# A nanobody against an actinomycete sigma factor

The target is a sigma factor from Actinomycetes, possibly a single domain of it: MRLPWLRSVEPLAPPTHEELIRLVALGDEAAFAELYDAVAPRVFGLVRRVVRDPAQSQEVTQEVFLDIWTQAARFDADRGKAMAWILVIAHRRAVDRVRASQASRDRDLRQASRSTRKVTTTSRTPWKPPWTPNASARPWTP

The starting binder is a 112-residue nanobody: EVQLVESGGGLVQAGGSLRLSCVASGINIRTAVLAWYRQPPGNERDWVATIYLGFTWYADSVKGRFTVSRDNAKNTLYLQMNSLEPEDTATYYCWDVDNDIWGQGTLVTVSS

Folding the sequences together gives this model.
């Protein structure tokens, strides 16, 4: 996804992260670019601490921002801070990446010891955010 | 300043139980993103559990045996560990994900 180059209007106070997420939920690409610029270093830092590999950490960081874009409408500022919401998404994606990398390494070791056949990939259930709107009575928690 | 202090570690027999505590200051744990990690001897830190609002997640290796909880009045995070196995031997850390602050850790040793 290519983010537009955006300049904030000075001298206005910058929008809060909560305000930016609300605008993102309405499809505001400029707000998304501003949110990205504001929080991406912190998201990457957290992801890097968990995943450790810089290239994989960049990939996971991109996945985190895709999640933010697609799920911004689920954020509820009355229940928690935007940064906490963002960081729990980032942490969960990072943990899932580590688990996926370990599973791949285990399959490669088994294949090396057997020396041939294509390993059938075991199906796994994708992680789902705990606050999905389809749990209609509790949009923030399940 | 944010500070996390773990306690409750010790030596326990396999099959036993132990409850770890993480006392927080400088944050409100009710709304924080908090996690438990563990570092087995000679290995890197592994994720154990996360709590955010009323929501909890667990590593597959501990699911059904460990329970994370908190006491908002005491500003304290807990890890209840049941059916302990020698593979659970590690230093356990709590982590404030928002502030990137770790506790100093508490050692759990599970003997056969």
């Amino acid at each position: 996804m290519r983010l537009p180059w955006l300049r904030s209007v000075e001298p206005l106070a910058p929008p809060t992260h909560e305000e930016l997420i609300r605008l993102v939920a309405l499809g505001d690409e400029a707000a998304f670019a501003e949110l990205y610029d504001a929080v991406a270093p912190r998201v990457f830092g957290l992801v890097r601490r968990v995943v450790r590999d810089p290239a994989q950490s960049q990939e996971v960081t991109q996945e985190v921002f895709l999640d933010i874009w697609t799920q911004a409408a689920r954020f509820d500022a009355d229940r928690g801070k935007a940064m906490a919401w963002i960081l729990v998404i980032a942490h969960r994606r990072a943990v899932d990446r580590v688990r996926a990398s370990q599973a791949s390494r285990d399959r490669d070791l088994r294949q090396a010891s057997r020396s041939t056949r294509k390993v059938t990939t075991t199906s796994r259930t994708p992680w789902k955010p705990p606050w999905t709107p389809n749990a209609s009575a509790r949009p923030w928690t399940p | 300043e944010v500070q996390l202090v773990e306690s409750g570690g010790g030596l326990v027999q396999a099959g036993g139980s132990l409850r770890l505590s993480c006392v927080a200051s400088g944050i409100n744990i009710r709304t924080a993103v908090l996690a438990w990690y563990r570092q087995p001897p000679g290995n890197e830190r592994d994720w154990v559990a996360t709590i955010y609002l009323g929501f909890t997640w667990y590593a597959d290796s501990v699911k059904g045996r460990f329970t994370v909880s908190r006491d908002n009045a005491k500003n304290t995070l807990y890890l209840q560990m049941n059916s302990l196995e020698p593979e659970d031997t590690a230093t356990y850390y709590c982590w404030d994900v928002d502030n990137d602050i770790w506790g100093q850790g508490t050692l759990v040793t599970v003997s056969s």

Residues are numbered sequentially along each chain, without an antibody numbering scheme. The site is a mostly helical patch where the target's L46, V50, A84, V88, H91 and V95 lie among several arginines. The nanobody covers it with all three CDRs and part of its framework, and its E44, D60 and D100 form salt bridges with the target's R52, R99 and R49, respectively.

All structures and binding effects here are computed rather than measured, and they may be mistaken. Each step mutates the baseline, the best design so far, and is compared with it.

## CDR2 and CDR3 at the edges of the site

The first step, F55→Y in CDR2, is predicted to be deleterious. The phenylalanine rests against the target's P130. The tyrosine lies instead against G80, K81 and A84 and hydrogen-bonds to the K81 backbone, with the nanobody in a different pose. The new bond apparently does not make up for the rearrangement, and F55 stays.

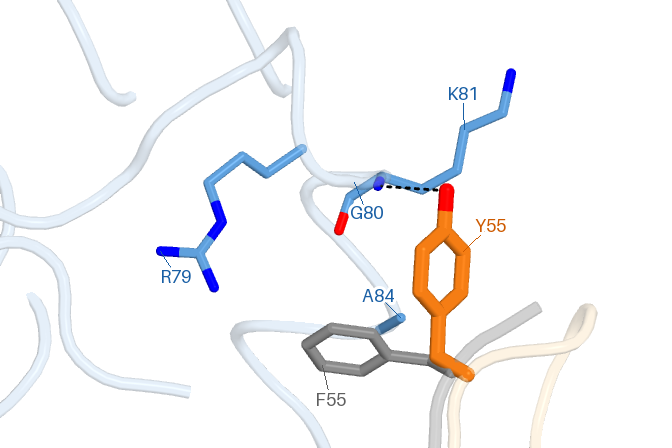
F55→Y near target R79, G80, K81 and A84, with the old binder laid onto the new pose, the old side chain gray, the new one orange and target residues blue. Here and below, any dashes link polar atoms that lie close in one sampled model; a bond that most other predictions lack is treated as absent in the text.

In CDR3, the prediction for D98→K is also deleterious. The aspartate touches the target's A84 and makes a backbone hydrogen bond to R42, whereas the lysine loses both and leans on L87. A positive charge is probably unwelcome so near an arginine.

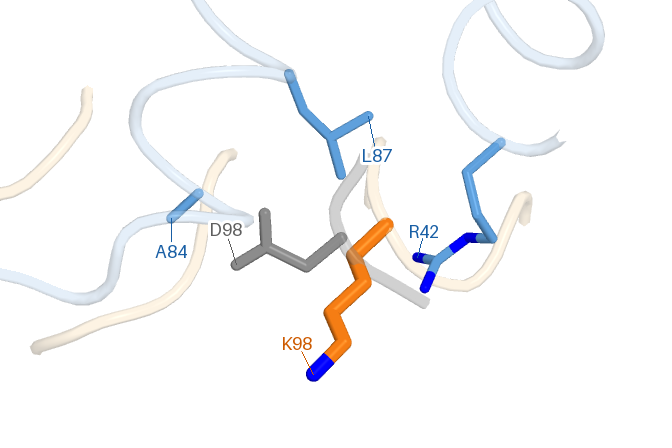
D98→K with target R42, A84 and L87.

## The hydrophobic side chains of CDR2 and CDR3

L53→M is predicted to be strongly deleterious. The binder's leucine lies against R79 in a target loop, and with methionine the complex has no reliable pose. A compact, branched side chain may sit against the arginine better than a flexible, linear one.

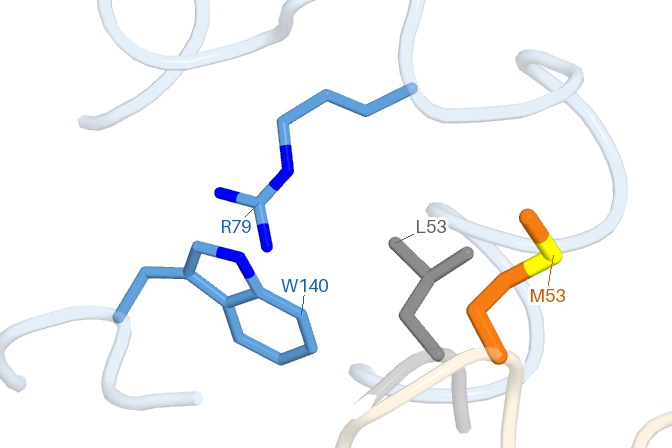
L53→M with target R79 and W140.

Shrinking a CDR2 ring with W57→F has a strongly deleterious predicted effect. The tryptophan covers the target's V88, while the variant cannot be placed with confidence. Phenylalanine is still aromatic, so the breadth of the indole may be what matters.

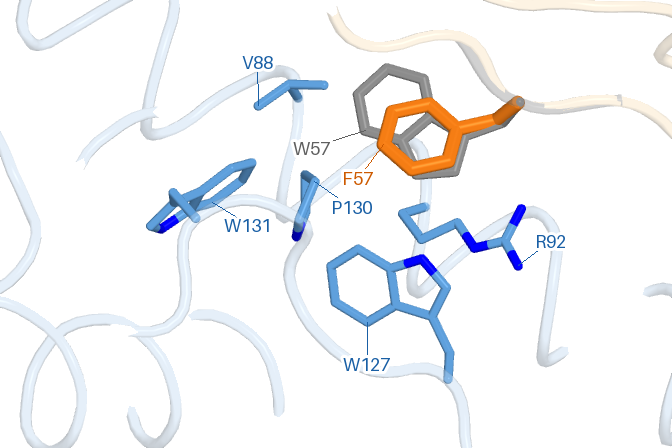
W57→F laid onto the earlier pose, with target V88, R92, W127, P130 and W131.

Y52→F removes only a hydroxyl, yet it is predicted to be highly deleterious. The binder's tyrosine sits on the target's A84 and V88, and the phenylalanine variant finds no convincing pose. The hydroxyl makes no evident hydrogen bond to the target, so the contacts leave this result unexplained.

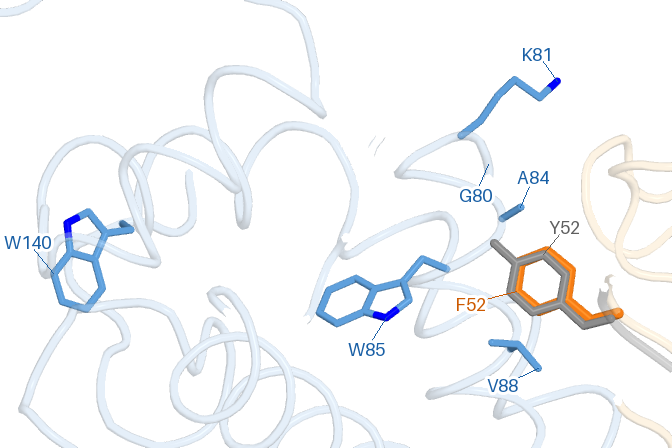
Y52→F with target G80, K81, A84, W85, V88 and W140.

For W95→I in CDR3, the predicted effect is severely deleterious. The tryptophan spans the target's L46, R49, V50 and H91, bridging two helices. With isoleucine the placement becomes uncertain, presumably because a small aliphatic group cannot cover that surface.

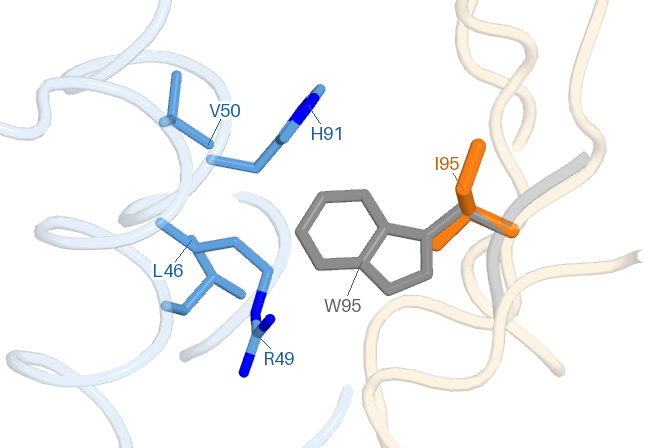
W95→I laid onto the earlier pose, with target L46, R49, V50 and H91.

Back in CDR2, F55→L is predicted to be strongly deleterious. The ring that met the target's P130 is gone, and no dependable pose emerges. Keeping this position hydrophobic is evidently not enough, though the contacts do not say why. The starting design remains the baseline.

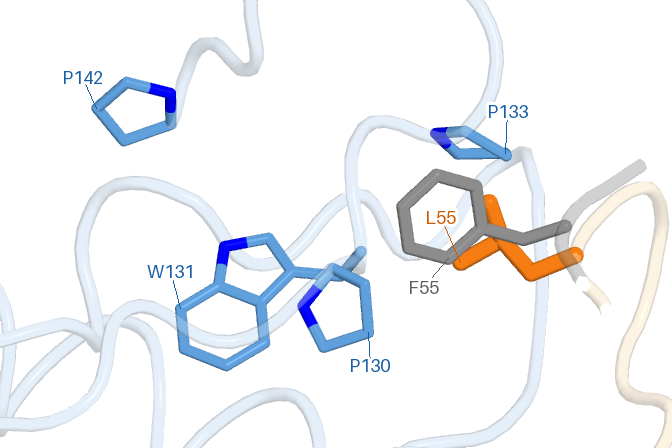
F55→L with target P130, W131, P133 and P142.

## The tip of CDR2

G54→D is predicted to be beneficial. The glycine has no lasting contact with the target, while the aspartate forms a salt bridge with R79, the arginine that the binder's L53 already touches. Pairing its charge likely helps anchor the loop. This design becomes the baseline.

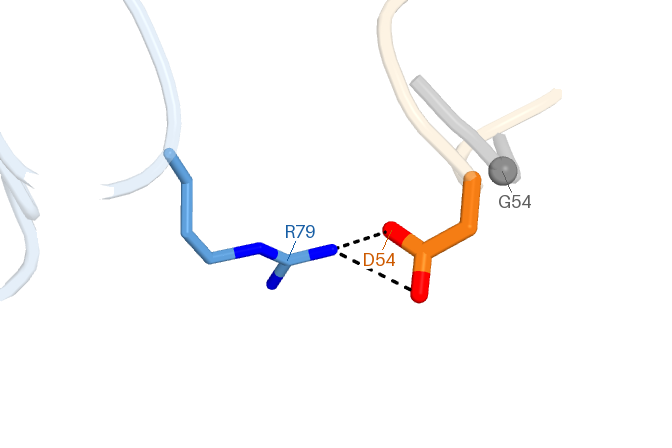
G54→D with target R79.

The next step, D54→N, comes out as strongly deleterious in the prediction. Asparagine has nearly the shape of aspartate but cannot form the salt bridge with the target's R79, and the pose is no longer well defined. This points to the charge as the useful feature, and D54 stays.

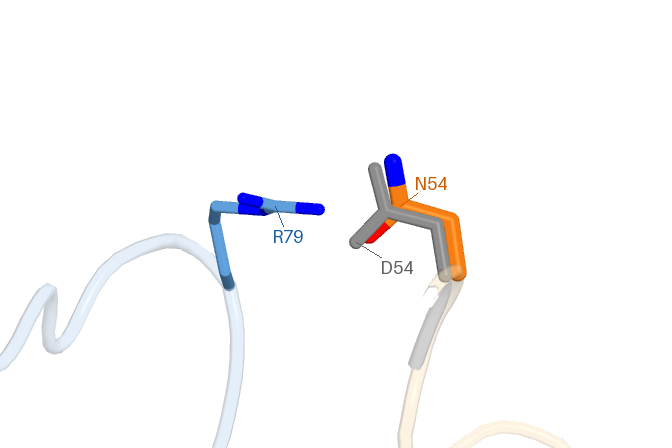
D54→N laid onto the earlier pose, with target R79.

Next door, F55→D is predicted to be beneficial. In the current baseline the phenylalanine only grazes the target's R79, and the aspartate has no persistent target contact, so no direct interaction explains the gain. It may help to replace an underused hydrophobic ring with a negative charge near a basic surface. The baseline now carries G54→D/F55→D.

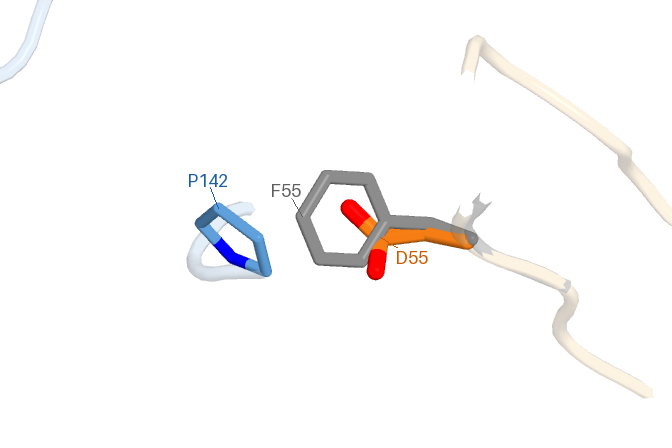
F55→D with target P142, the old binder laid onto the new pose.

## Contacts along the target's helices

W57→L is expected to be highly deleterious. In this baseline the binder's tryptophan lies across the target's V88 and R92, and leucine retains only R92. Together with the phenylalanine result, this suggests that the position needs a large ring to cover V88.

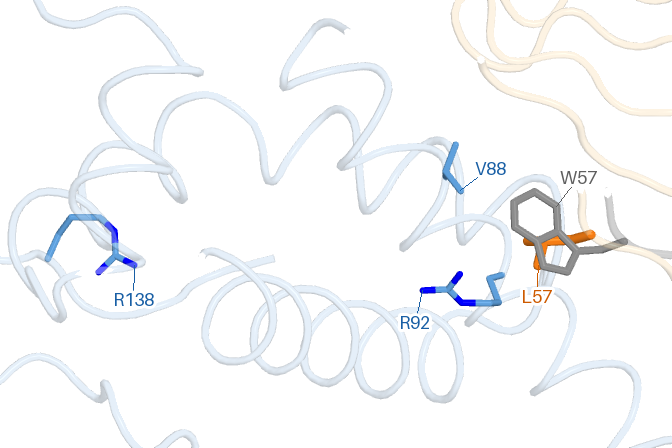
W57→L with target V88, R92 and R138.

In CDR3, V97→D is predicted to be severely deleterious. Valine makes a nonpolar contact with the target's L46, and the aspartate variant has no trustworthy pose. The likely cost is burying a carboxylate against leucine, however many arginines surround the site.

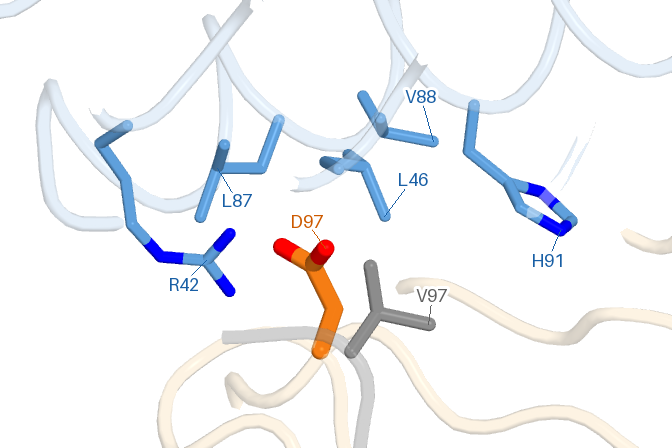
V97→D laid onto the earlier pose, with target R42, L46, L87, V88 and H91.

The prediction for Y52→N is strongly deleterious as well. The binder's tyrosine now touches the target's W85 along with A84 and V88, and with asparagine the binder cannot be positioned reliably. Since neither a bare ring nor a small polar group substitutes for it, the whole tyrosine seems to be needed. The baseline is unchanged.

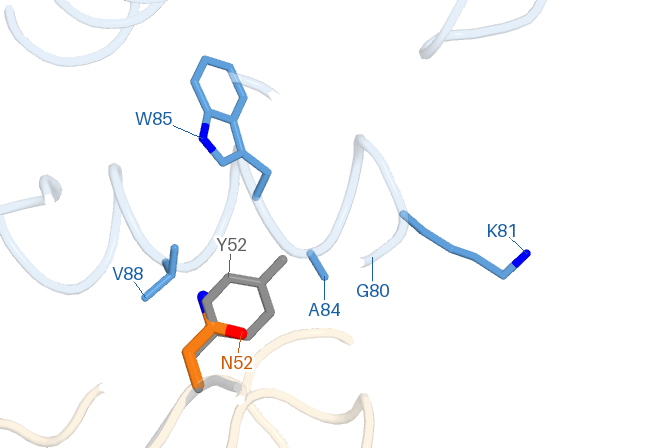
Y52→N laid onto the earlier pose, with target G80, K81, A84, W85 and V88.

## Around the target's R79 and R42

L53→Y has a large deleterious effect in the prediction. Tyrosine keeps the contact with the target's R79 and adds G80, but the pose shifts. The binder's D54 loses its salt bridge with R79, and its W95, over in CDR3, comes off L46. As with methionine, a longer side chain seems to fit less well than leucine.

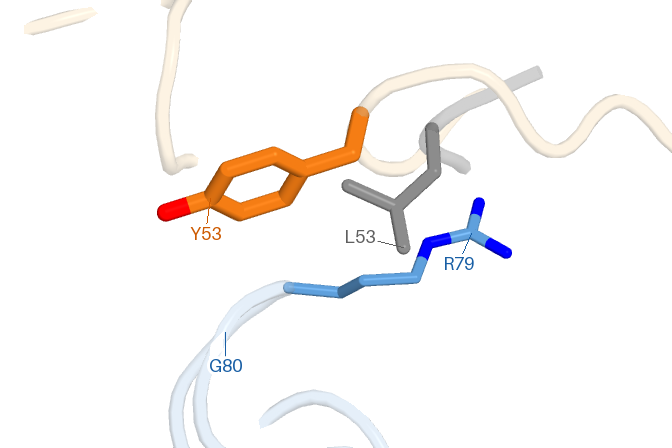
L53→Y with target R79 and G80.

D54→W is predicted to be strongly deleterious. The salt bridge with the target's R79 gives way to a glancing contact, and the binder shifts. Tryptophan can stack on arginine but hardly does so here, which again suggests that this position needs a negative charge.

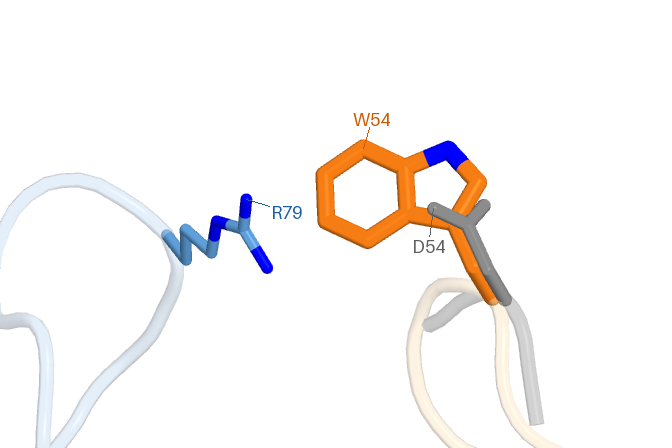
D54→W with target R79.

Lengthening a CDR3 acid with D98→E is predicted to be beneficial, and the mutation joins the baseline. Both aspartate and glutamate make the backbone hydrogen bond to the target's R42 and touch L87, so the contacts do not account for the gain. The extra methylene may ease the fit while preserving the negative charge that lysine reversed.

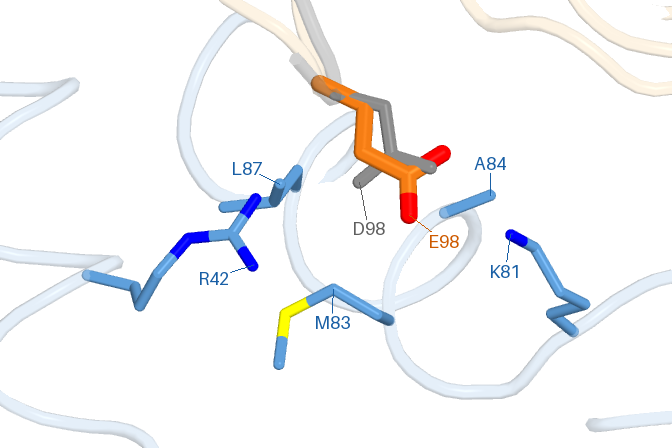
D98→E with target R42, K81, M83, A84 and L87.

## The whole interface

The best design carries G54→D/F55→D/D98→E. It is predicted to be far better than the start, and its interface is modelled with confidence.

Its sequence is: EVQLVESGGGLVQAGGSLRLSCVASGINIRTAVLAWYRQPPGNERDWVATIYLDDTWYADSVKGRFTVSRDNAKNTLYLQMNSLEPEDTATYYCWDVENDIWGQGTLVTVSS

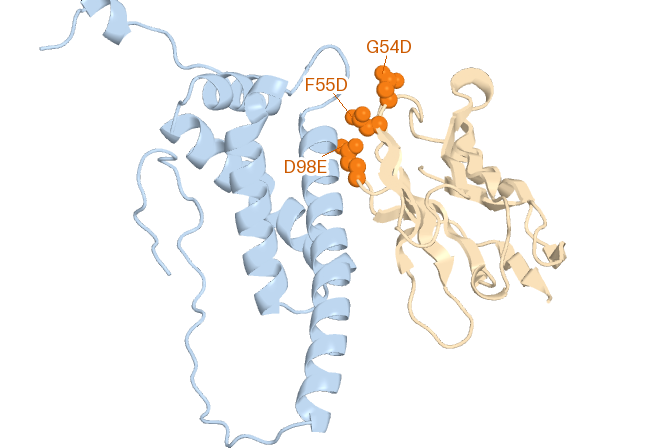
The final complex, with the target pale blue, the binder pale orange and the side chains that differ from the start as orange spheres.

## What this target wants

The predictions favor a hydrophobic and aromatic center. The binder's Y52 belongs on the target's A84, W85 and V88, and W57 on V88 and R92. In CDR3 they favor the large W95 against L46 and V50, and the nonpolar V97 against L46 and H91. The binder's V33, Y37 and W47 also meet the target, and D60 and D100 keep their salt bridges with R99 and R49, but none of these was tested by mutation.

At the rim, the predictions favor acids: D54 paired with the target's R79, with a compact L53 beside it, and E98 near R42 and L87. Aspartate is also preferred at binder position 55, at least alongside D54, although it has no steady partner.

They disfavor trimming the aromatics at binder positions 52, 57 and 95, even conservatively, and lengthening the side chain at 53. Also to be avoided are tyrosine or leucine at 55, an uncharged residue at 54, a positive charge at 98 and an acid at 97, where the target presents a nonpolar surface.